# Designing a minibinder against an anti-sigma factor antagonist

The target is an anti-sigma factor antagonist from Streptosporangiales.

Target sequence: MVVAPEGELDAVTSPGLADVLDRLLAADPPCRGIVIDLSRVGFCDSRCIGVLVSAYRQARDQGVGLAVAAPQRSVLRLFVIAGIDQVMRIEQDTGHAVETVLA

Starting binder: SLSPEEERRLGERIAEYAARLVERIERDPGALDPDEVADVRYLLRLARNRPERYPKIVRVFESYLAANP

Modelled complex:
């Protein structure tokens, strides 16, 4: 399953992404894998980071593959600065991310 | 969700990086590469959400960007 938000992810918009991810992780039967495609996201703050990390941990605990894909350069740099690349899987290419979460 | 300690650590890493950029701007504003300039723009947006907490970051980055459009 690929989730592709657009625009800016902040305190106002991140709850919508969290709701989508919660629904996917609560599904019966569960998804085998989730890819969060950030290619159309131009801004992500700490609330956004919290949503992504929380979803990653929940997916891991359920045996569901989860990856973040294609963050724009400035978003990726924020993730590296914050150390998020050490916590969760981040891929440059959405296609590769799909292969990875299904493996 | 992130624990309160994890949220604090994330914020501290970001703030530490921003503080290092402030110091570099004050010492040698021409030294920042294009990625670091983009970071200044991005981090200013973050800092403006809590300007009372990050007043020096906001001031230095705003001044830098005004001089380096």
């Amino acid at each position: 399953m690929v989730v592709a938000p657009e625009g800016e992810l902040d305190a106002v918009t991140s709850p919508g992404l969290a709701d989508v991810l919660d629904r996917l992780l609560a599904a019966d039967p569960p998804c085998r894998g989730i890819v969060i495609d950030l290619s159309r996201v131009g801004f992500c703050d700490s609330r956004c980071i919290g949503v992504l990390v929380s979803a990653y941990r929940q997916a891991r605990d359920q045996g569901v593959g989860l990856a973040v894909a294609a963050p724009q350069r400035s978003v990726l740099r924020l993730f590296v600065i914050a150390g998020i690349d050490q916590v969760m899987r981040i891929e440059q290419d959405t296609g590769h991310a799909v292969e990875t979460v299904l493996a | 969700s992130l624990s309160p300690e994890e949220e604090r650590r994330l914020g501290e890493r970001i703030a530490e990086y921003a503080a290092r950029l402030v110091e570099r701007i004050e010492r040698d504003p021409g030294a920042l590469d294009p990625d670091e300039v983009a970071d200044v723009r991005y981090l200013l947006r973050l800092a403006r959400n809590r300007p009372e907490r990050y007043p020096k970051i906001v001031r230095v980055f705003e001044s830098y960007l005004a001089a380096n459009p």

All structures and effects on binding described here are a prediction model's estimates, presumably reasonable but not measured.

## Helix 2 and the neighbouring face of helix 1

The first variant makes the changes I14A and D35N in the starting binder, which serves as the reference until a variant improves on it. Predicted affinity falls sharply. In helix 1, I14 rests against target L78 and A82, whereas alanine only grazes L78 and I81. In helix 2, D35 forms salt bridges with target R73 and R77, whereas neutral asparagine hydrogen-bonds and packs with R73 alone. Lost nonpolar contact, lost charge or both could be responsible.

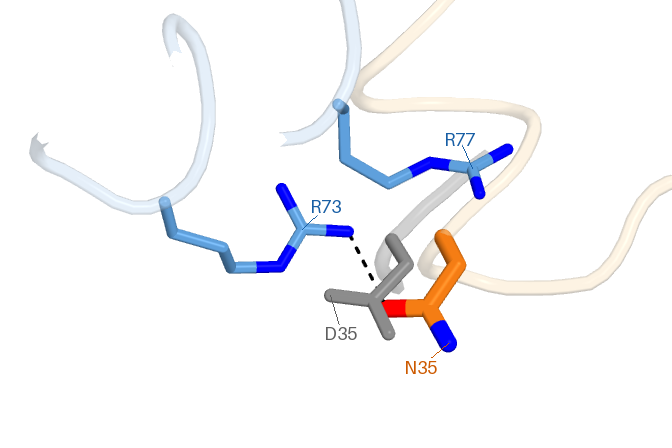
D35N beside target R73 and R77, with the old side chain in gray, the new one in orange and target residues in blue. Only one of the repeated predictions is pictured each time, with dashes for its possible hydrogen bonds; only those that persist from model to model count as bonds in the text.

Combining D35F with Y42H has a negative predicted effect. F35 lies against target R73 but cannot form salt bridges. Further along helix 2, H42 keeps the tyrosine's hydrogen bond to the target C44 backbone and adds one to S74, while losing contact with L78. This variant alone cannot show which change is costly.

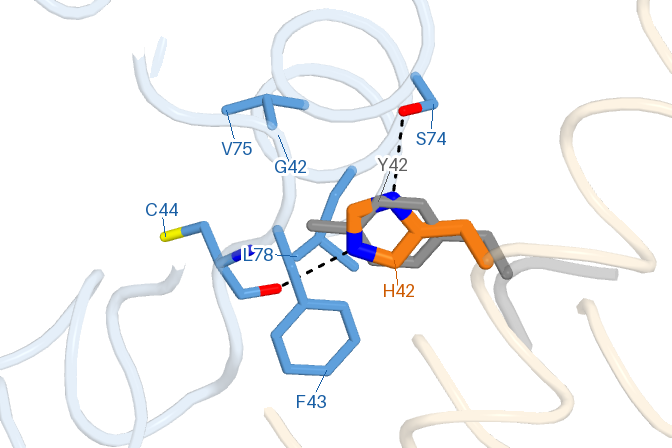
Y42H among target F43, C44, S74, V75 and L78.

With Y42I and R45Y, predicted affinity drops steeply. Isoleucine has neither a ring nor a polar group, and it loses target F43, V75, L78 and the bond to C44, touching only S74 and R77. At binder position 45, a hydrogen bond replaces the salt bridge to target E8. Binder D35 also parts from target R77, so the damage may extend along helix 2.

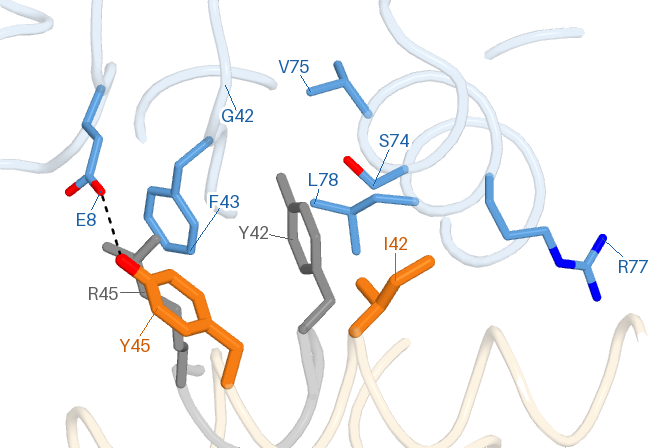
Y42I and R45Y with target E8, F43, S74, V75, R77 and L78.

G11D, in helix 1, leaves predicted affinity about where it was. The glycine has no stable contact with the target, and the aspartate gains a hydrogen bond to target S46. Such a bond may do little more than repay the cost of displacing water from both partners. The starting binder remains the reference.

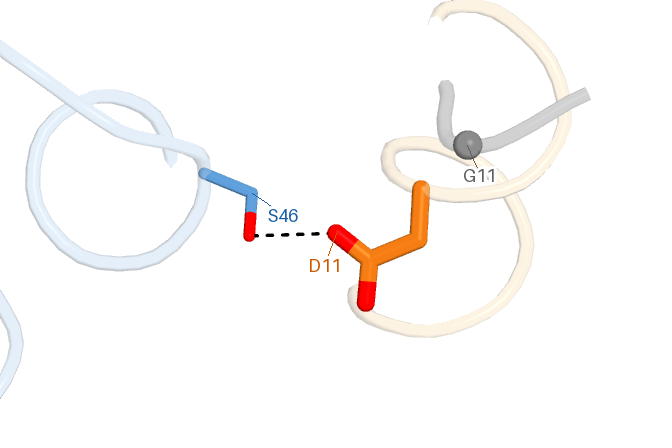
G11D next to target S46.

Y42H is next made alone, and predicted affinity rises. The smaller ring still sits against target F43, V75 and L78 and still bonds to the C44 backbone, although it no longer touches S74. No added contact explains the gain. The result does suggest that D35F was the liability in the earlier pairing. This variant becomes the reference.

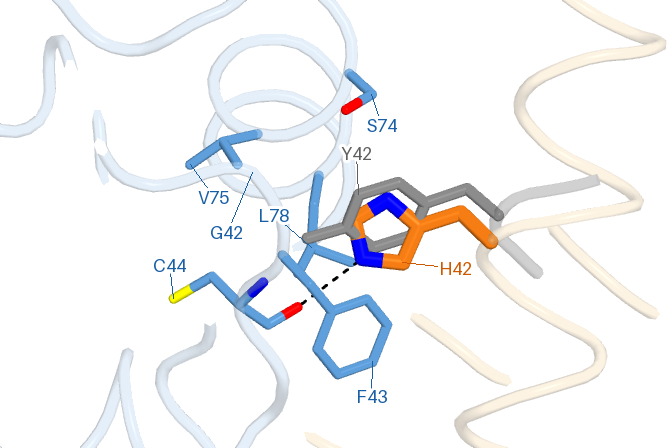
Y42H with target F43, C44, S74, V75 and L78.

## Salt bridges and the surfaces around target F43 and I81

The predicted effect of D39A with R45A is strongly negative. Each alanine removes a salt bridge from helix 2: D39 pairs with target R77, and R45 with target E8. A45 still touches target F43, but A39 scarcely reaches R77, and binder D35 stops packing against that arginine. Charge pairing appears important here, though the share of each change is unknown.

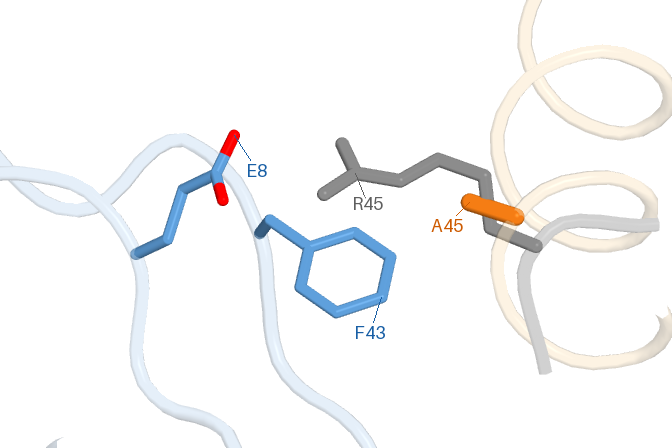
R45A beside target E8 and F43.

When E6Q accompanies L46W, predicted affinity falls a long way. In helix 1, E6 forms a salt bridge with target R57, while glutamine finds no lasting partner. In helix 2, L46 lies against target F43 and D45, while the bulkier tryptophan keeps only D45. Binder E7 gains packing with target R47, but binder I14 loses target A82. Either the missing charge or the added bulk could account for the fall.

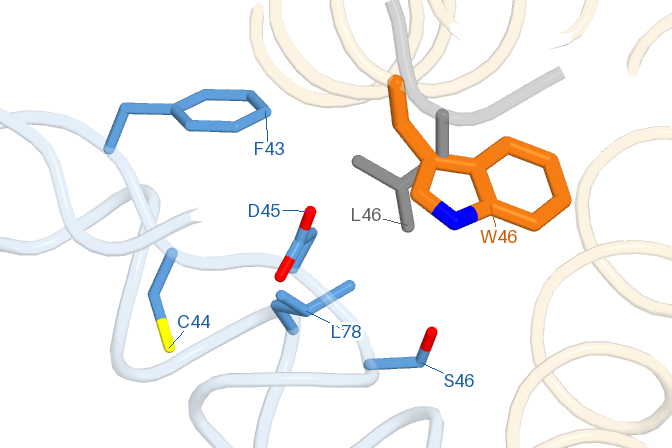
L46W near target F43, C44, D45, S46 and L78.

L46F on its own lowers predicted affinity. Phenylalanine only brushes target F43, D45 and S46, and binder I14 shifts from target A82 to S46. Both aromatic replacements thus coincide with a disturbance in helix 1. A rigid ring probably fits this site less well than leucine, even though both are hydrophobic.

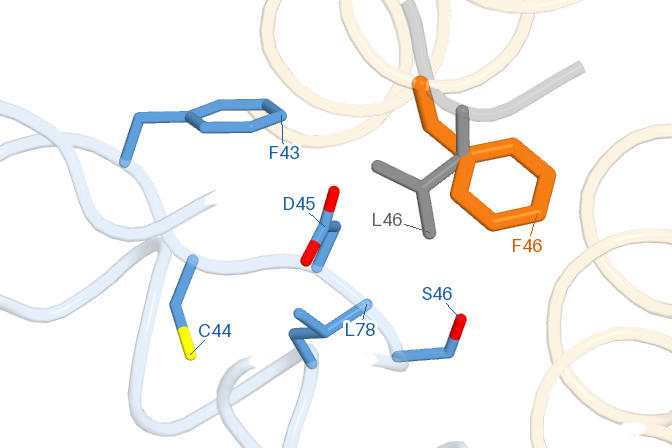
L46F near target F43, C44, D45, S46 and L78.

For Y17R, in helix 1, the predicted effect is negative. Arginine preserves the tyrosine's contact with target I81 but brings a positive charge close to target R77. Repulsion is a likely cause, and the separation of binder I14 from target A82 may contribute.

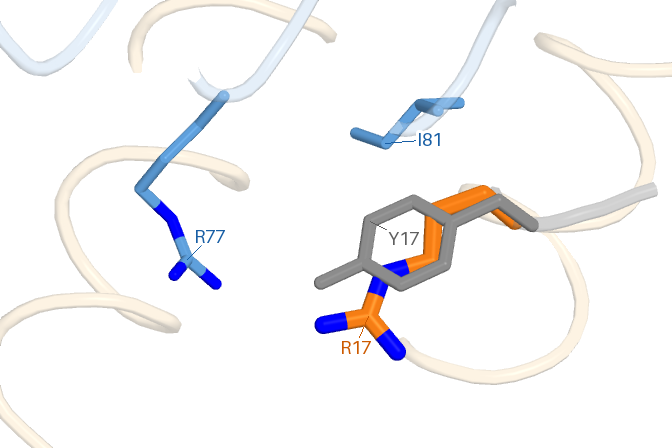
Y17R with target R77 and I81.

The single change R45N sends predicted affinity sharply down. Asparagine still touches target F43, but it is short and uncharged, and the salt bridge to target E8 disappears. Because no other residue is replaced, this is more direct evidence that position 45 benefits from a long, positive side chain.

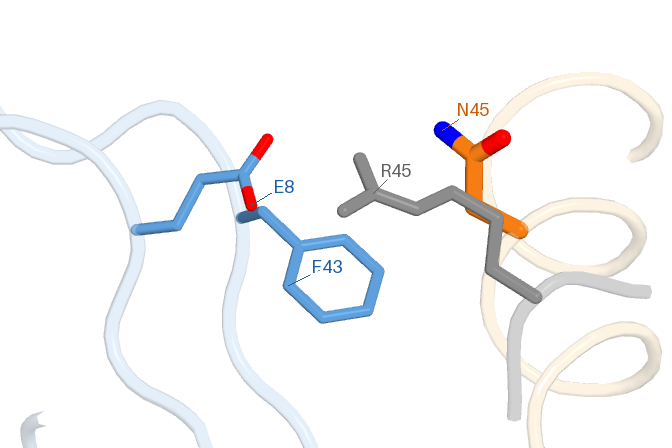
R45N beside target E8 and F43.

## The N-terminal loop and the start of helix 1

Predicted affinity is essentially unchanged by L2F. Either side chain in this loop position covers target G50 and V53. A backbone hydrogen bond to target S54 passes from binder S1 to F2, and S1 bonds to target R57 instead. The larger residue seems to rearrange the loop's contacts without improving them, and it is not kept.

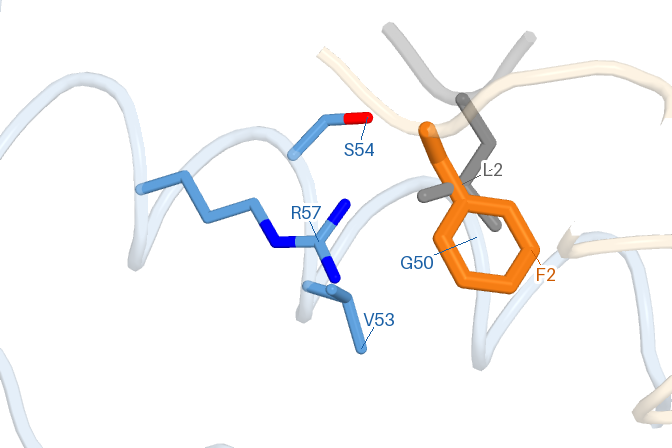
L2F with target G50, V53, S54 and R57.

Together, S3P and G11D have a positive predicted effect. D11 again hydrogen-bonds to target S46, while neither serine nor proline at binder position 3 makes a stable target contact. Proline restricts the backbone and may steady the approach to helix 1. Since G11D was neutral in the starting binder, S3P or the combination may matter, but the reference now also carries H42 and proline is not tested alone. Both changes join the reference.

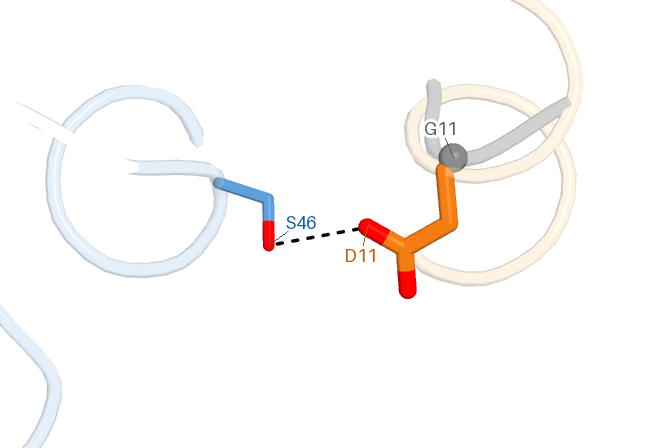
G11D next to target S46.

Shortening two side chains through E6D and L46A reduces predicted affinity. D6 retains the salt bridge to target R57, and A46 retains target F43 but loses D45. Elsewhere, binder L10 leaves target S46 and A82, and binder H42 leaves target L78. New contacts of binder L2 with target S54 and binder R45 with target E8 evidently do not compensate. Looser packing is a plausible cause, though it cannot be assigned to either change.

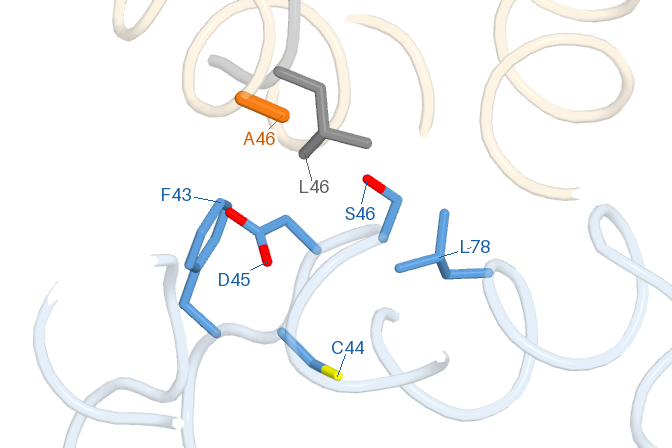
L46A near target F43, C44, D45, S46 and L78.

A variant carrying E7M and K56R shows a rise in predicted affinity. In the reference, E7 forms a salt bridge with target R47. Methionine instead lies along target S46 and R47, and binder L2 gains contact with target S54. A flexible nonpolar chain can pack against the hydrocarbon part of an arginine, which may be worth more than this particular charge pair. Binder position 56, in helix 3, has no stable target contact before or after, but an indirect contribution remains possible. Both changes are carried forward.

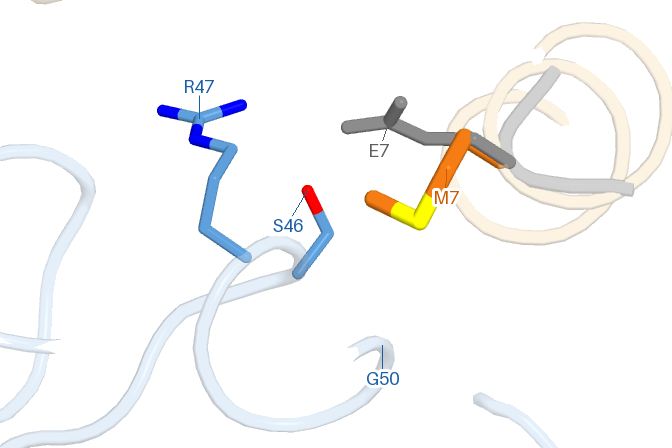
E7M with target S46, R47 and G50.

## Along the target helix bearing R77, and across to E8

Introducing L2Y and Y17W produces a large fall in predicted affinity. Y2 still covers target G50 and V53, with a backbone hydrogen bond replacing its packing against S54. W17 spreads from target I81 onto R77 and L78. Binder D35 and D39 gain packing with target R73 and R77, respectively, but binder I14 loses target A82. Binder H42 loses target L78 and trades its bond to the S74 backbone for another with the same residue. The larger rings may unsettle their neighbours, a reminder that added contact need not mean a better fit.

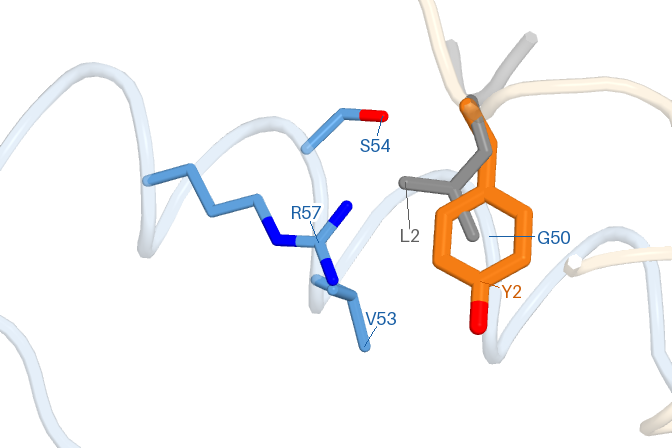
L2Y with target G50, V53, S54 and R57.

D39Y paired with H42F has a strongly negative predicted effect. Y39 reaches target S74, R77 and I81 and bonds to the backbone of S74 and L78, yet binder positions 35 and 39 both lose their salt bridges to R77. F42 keeps the histidine's packing, but its ring cannot hydrogen-bond to the backbone of target C44 and S74. Binder I14 also loses target A82. The lost polar interactions probably outweigh what the tyrosine adds.

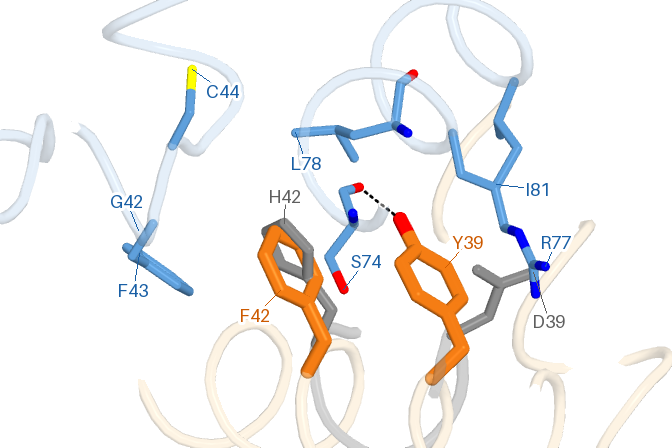
H42F and D39Y among target F43, C44, S74, R77, L78 and I81.

When R45N is repeated in the current reference, predicted affinity falls. Contact with target F43 again survives while the salt bridge to E8 is lost. Binder D39 gains packing with target R77, and binder H42 gains target V75 but loses its bond to the S74 backbone. The penalty is smaller than before, so its size seems to depend on the surrounding sequence.

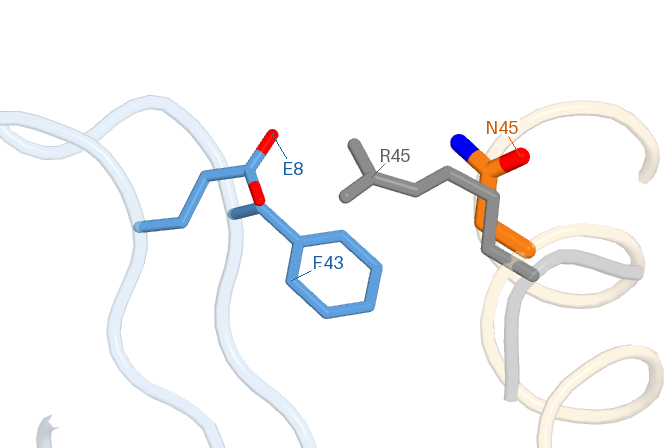
R45N beside target E8 and F43.

## The whole interface

The best design carries S3P, E7M, G11D, Y42H and K56R. Its predicted affinity is far above that of the starting binder, and its interface is modelled with confidence.

Final binder: SLPPEEMRRLDERIAEYAARLVERIERDPGALDPDEVADVRHLLRLARNRPERYPRIVRVFESYLAANP

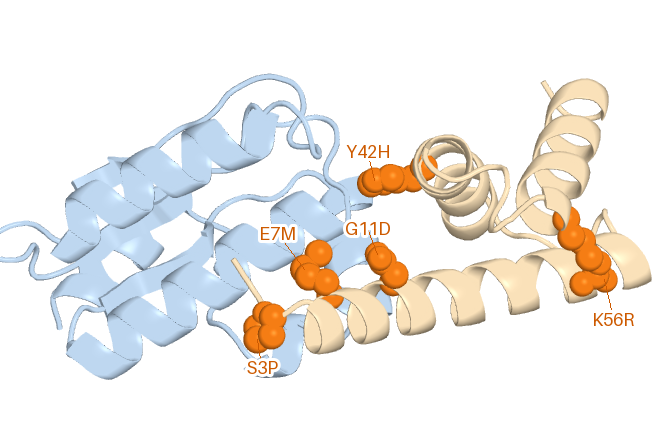
The final complex, with the target in pale blue, the binder in pale orange and side chains that differ from the start as orange spheres.

In helix 2, the predictions favor complementary charges around a compact nonpolar patch. Acidic residues at binder positions 35 and 39 face target R73 and R77, and arginine at 45 pairs with target E8, the charge preference best supported by single changes. Binder position 42 suits a ring that can also hydrogen-bond to the target backbone, with histidine ahead of tyrosine. Position 46 suits leucine, against target F43 and D45.

In helix 1, the favored design keeps I14 against target L78 and A82, R13 bonded to the target A82 backbone, Y17 against target I81, and an acid at 6 for target R57. M7 and D11 meet the target around S46, though each improves the prediction only in a paired variant. In the loop, position 2 accepts leucine or phenylalanine.

The predictions argue against removing the helix 2 charges, placing a positive residue at 17 near target R77, or putting an aromatic ring at 46. On the weaker evidence of paired changes, they also disfavor alanine at 14 or 46, tryptophan at 17, and side chains at 42 that cannot form hydrogen bonds.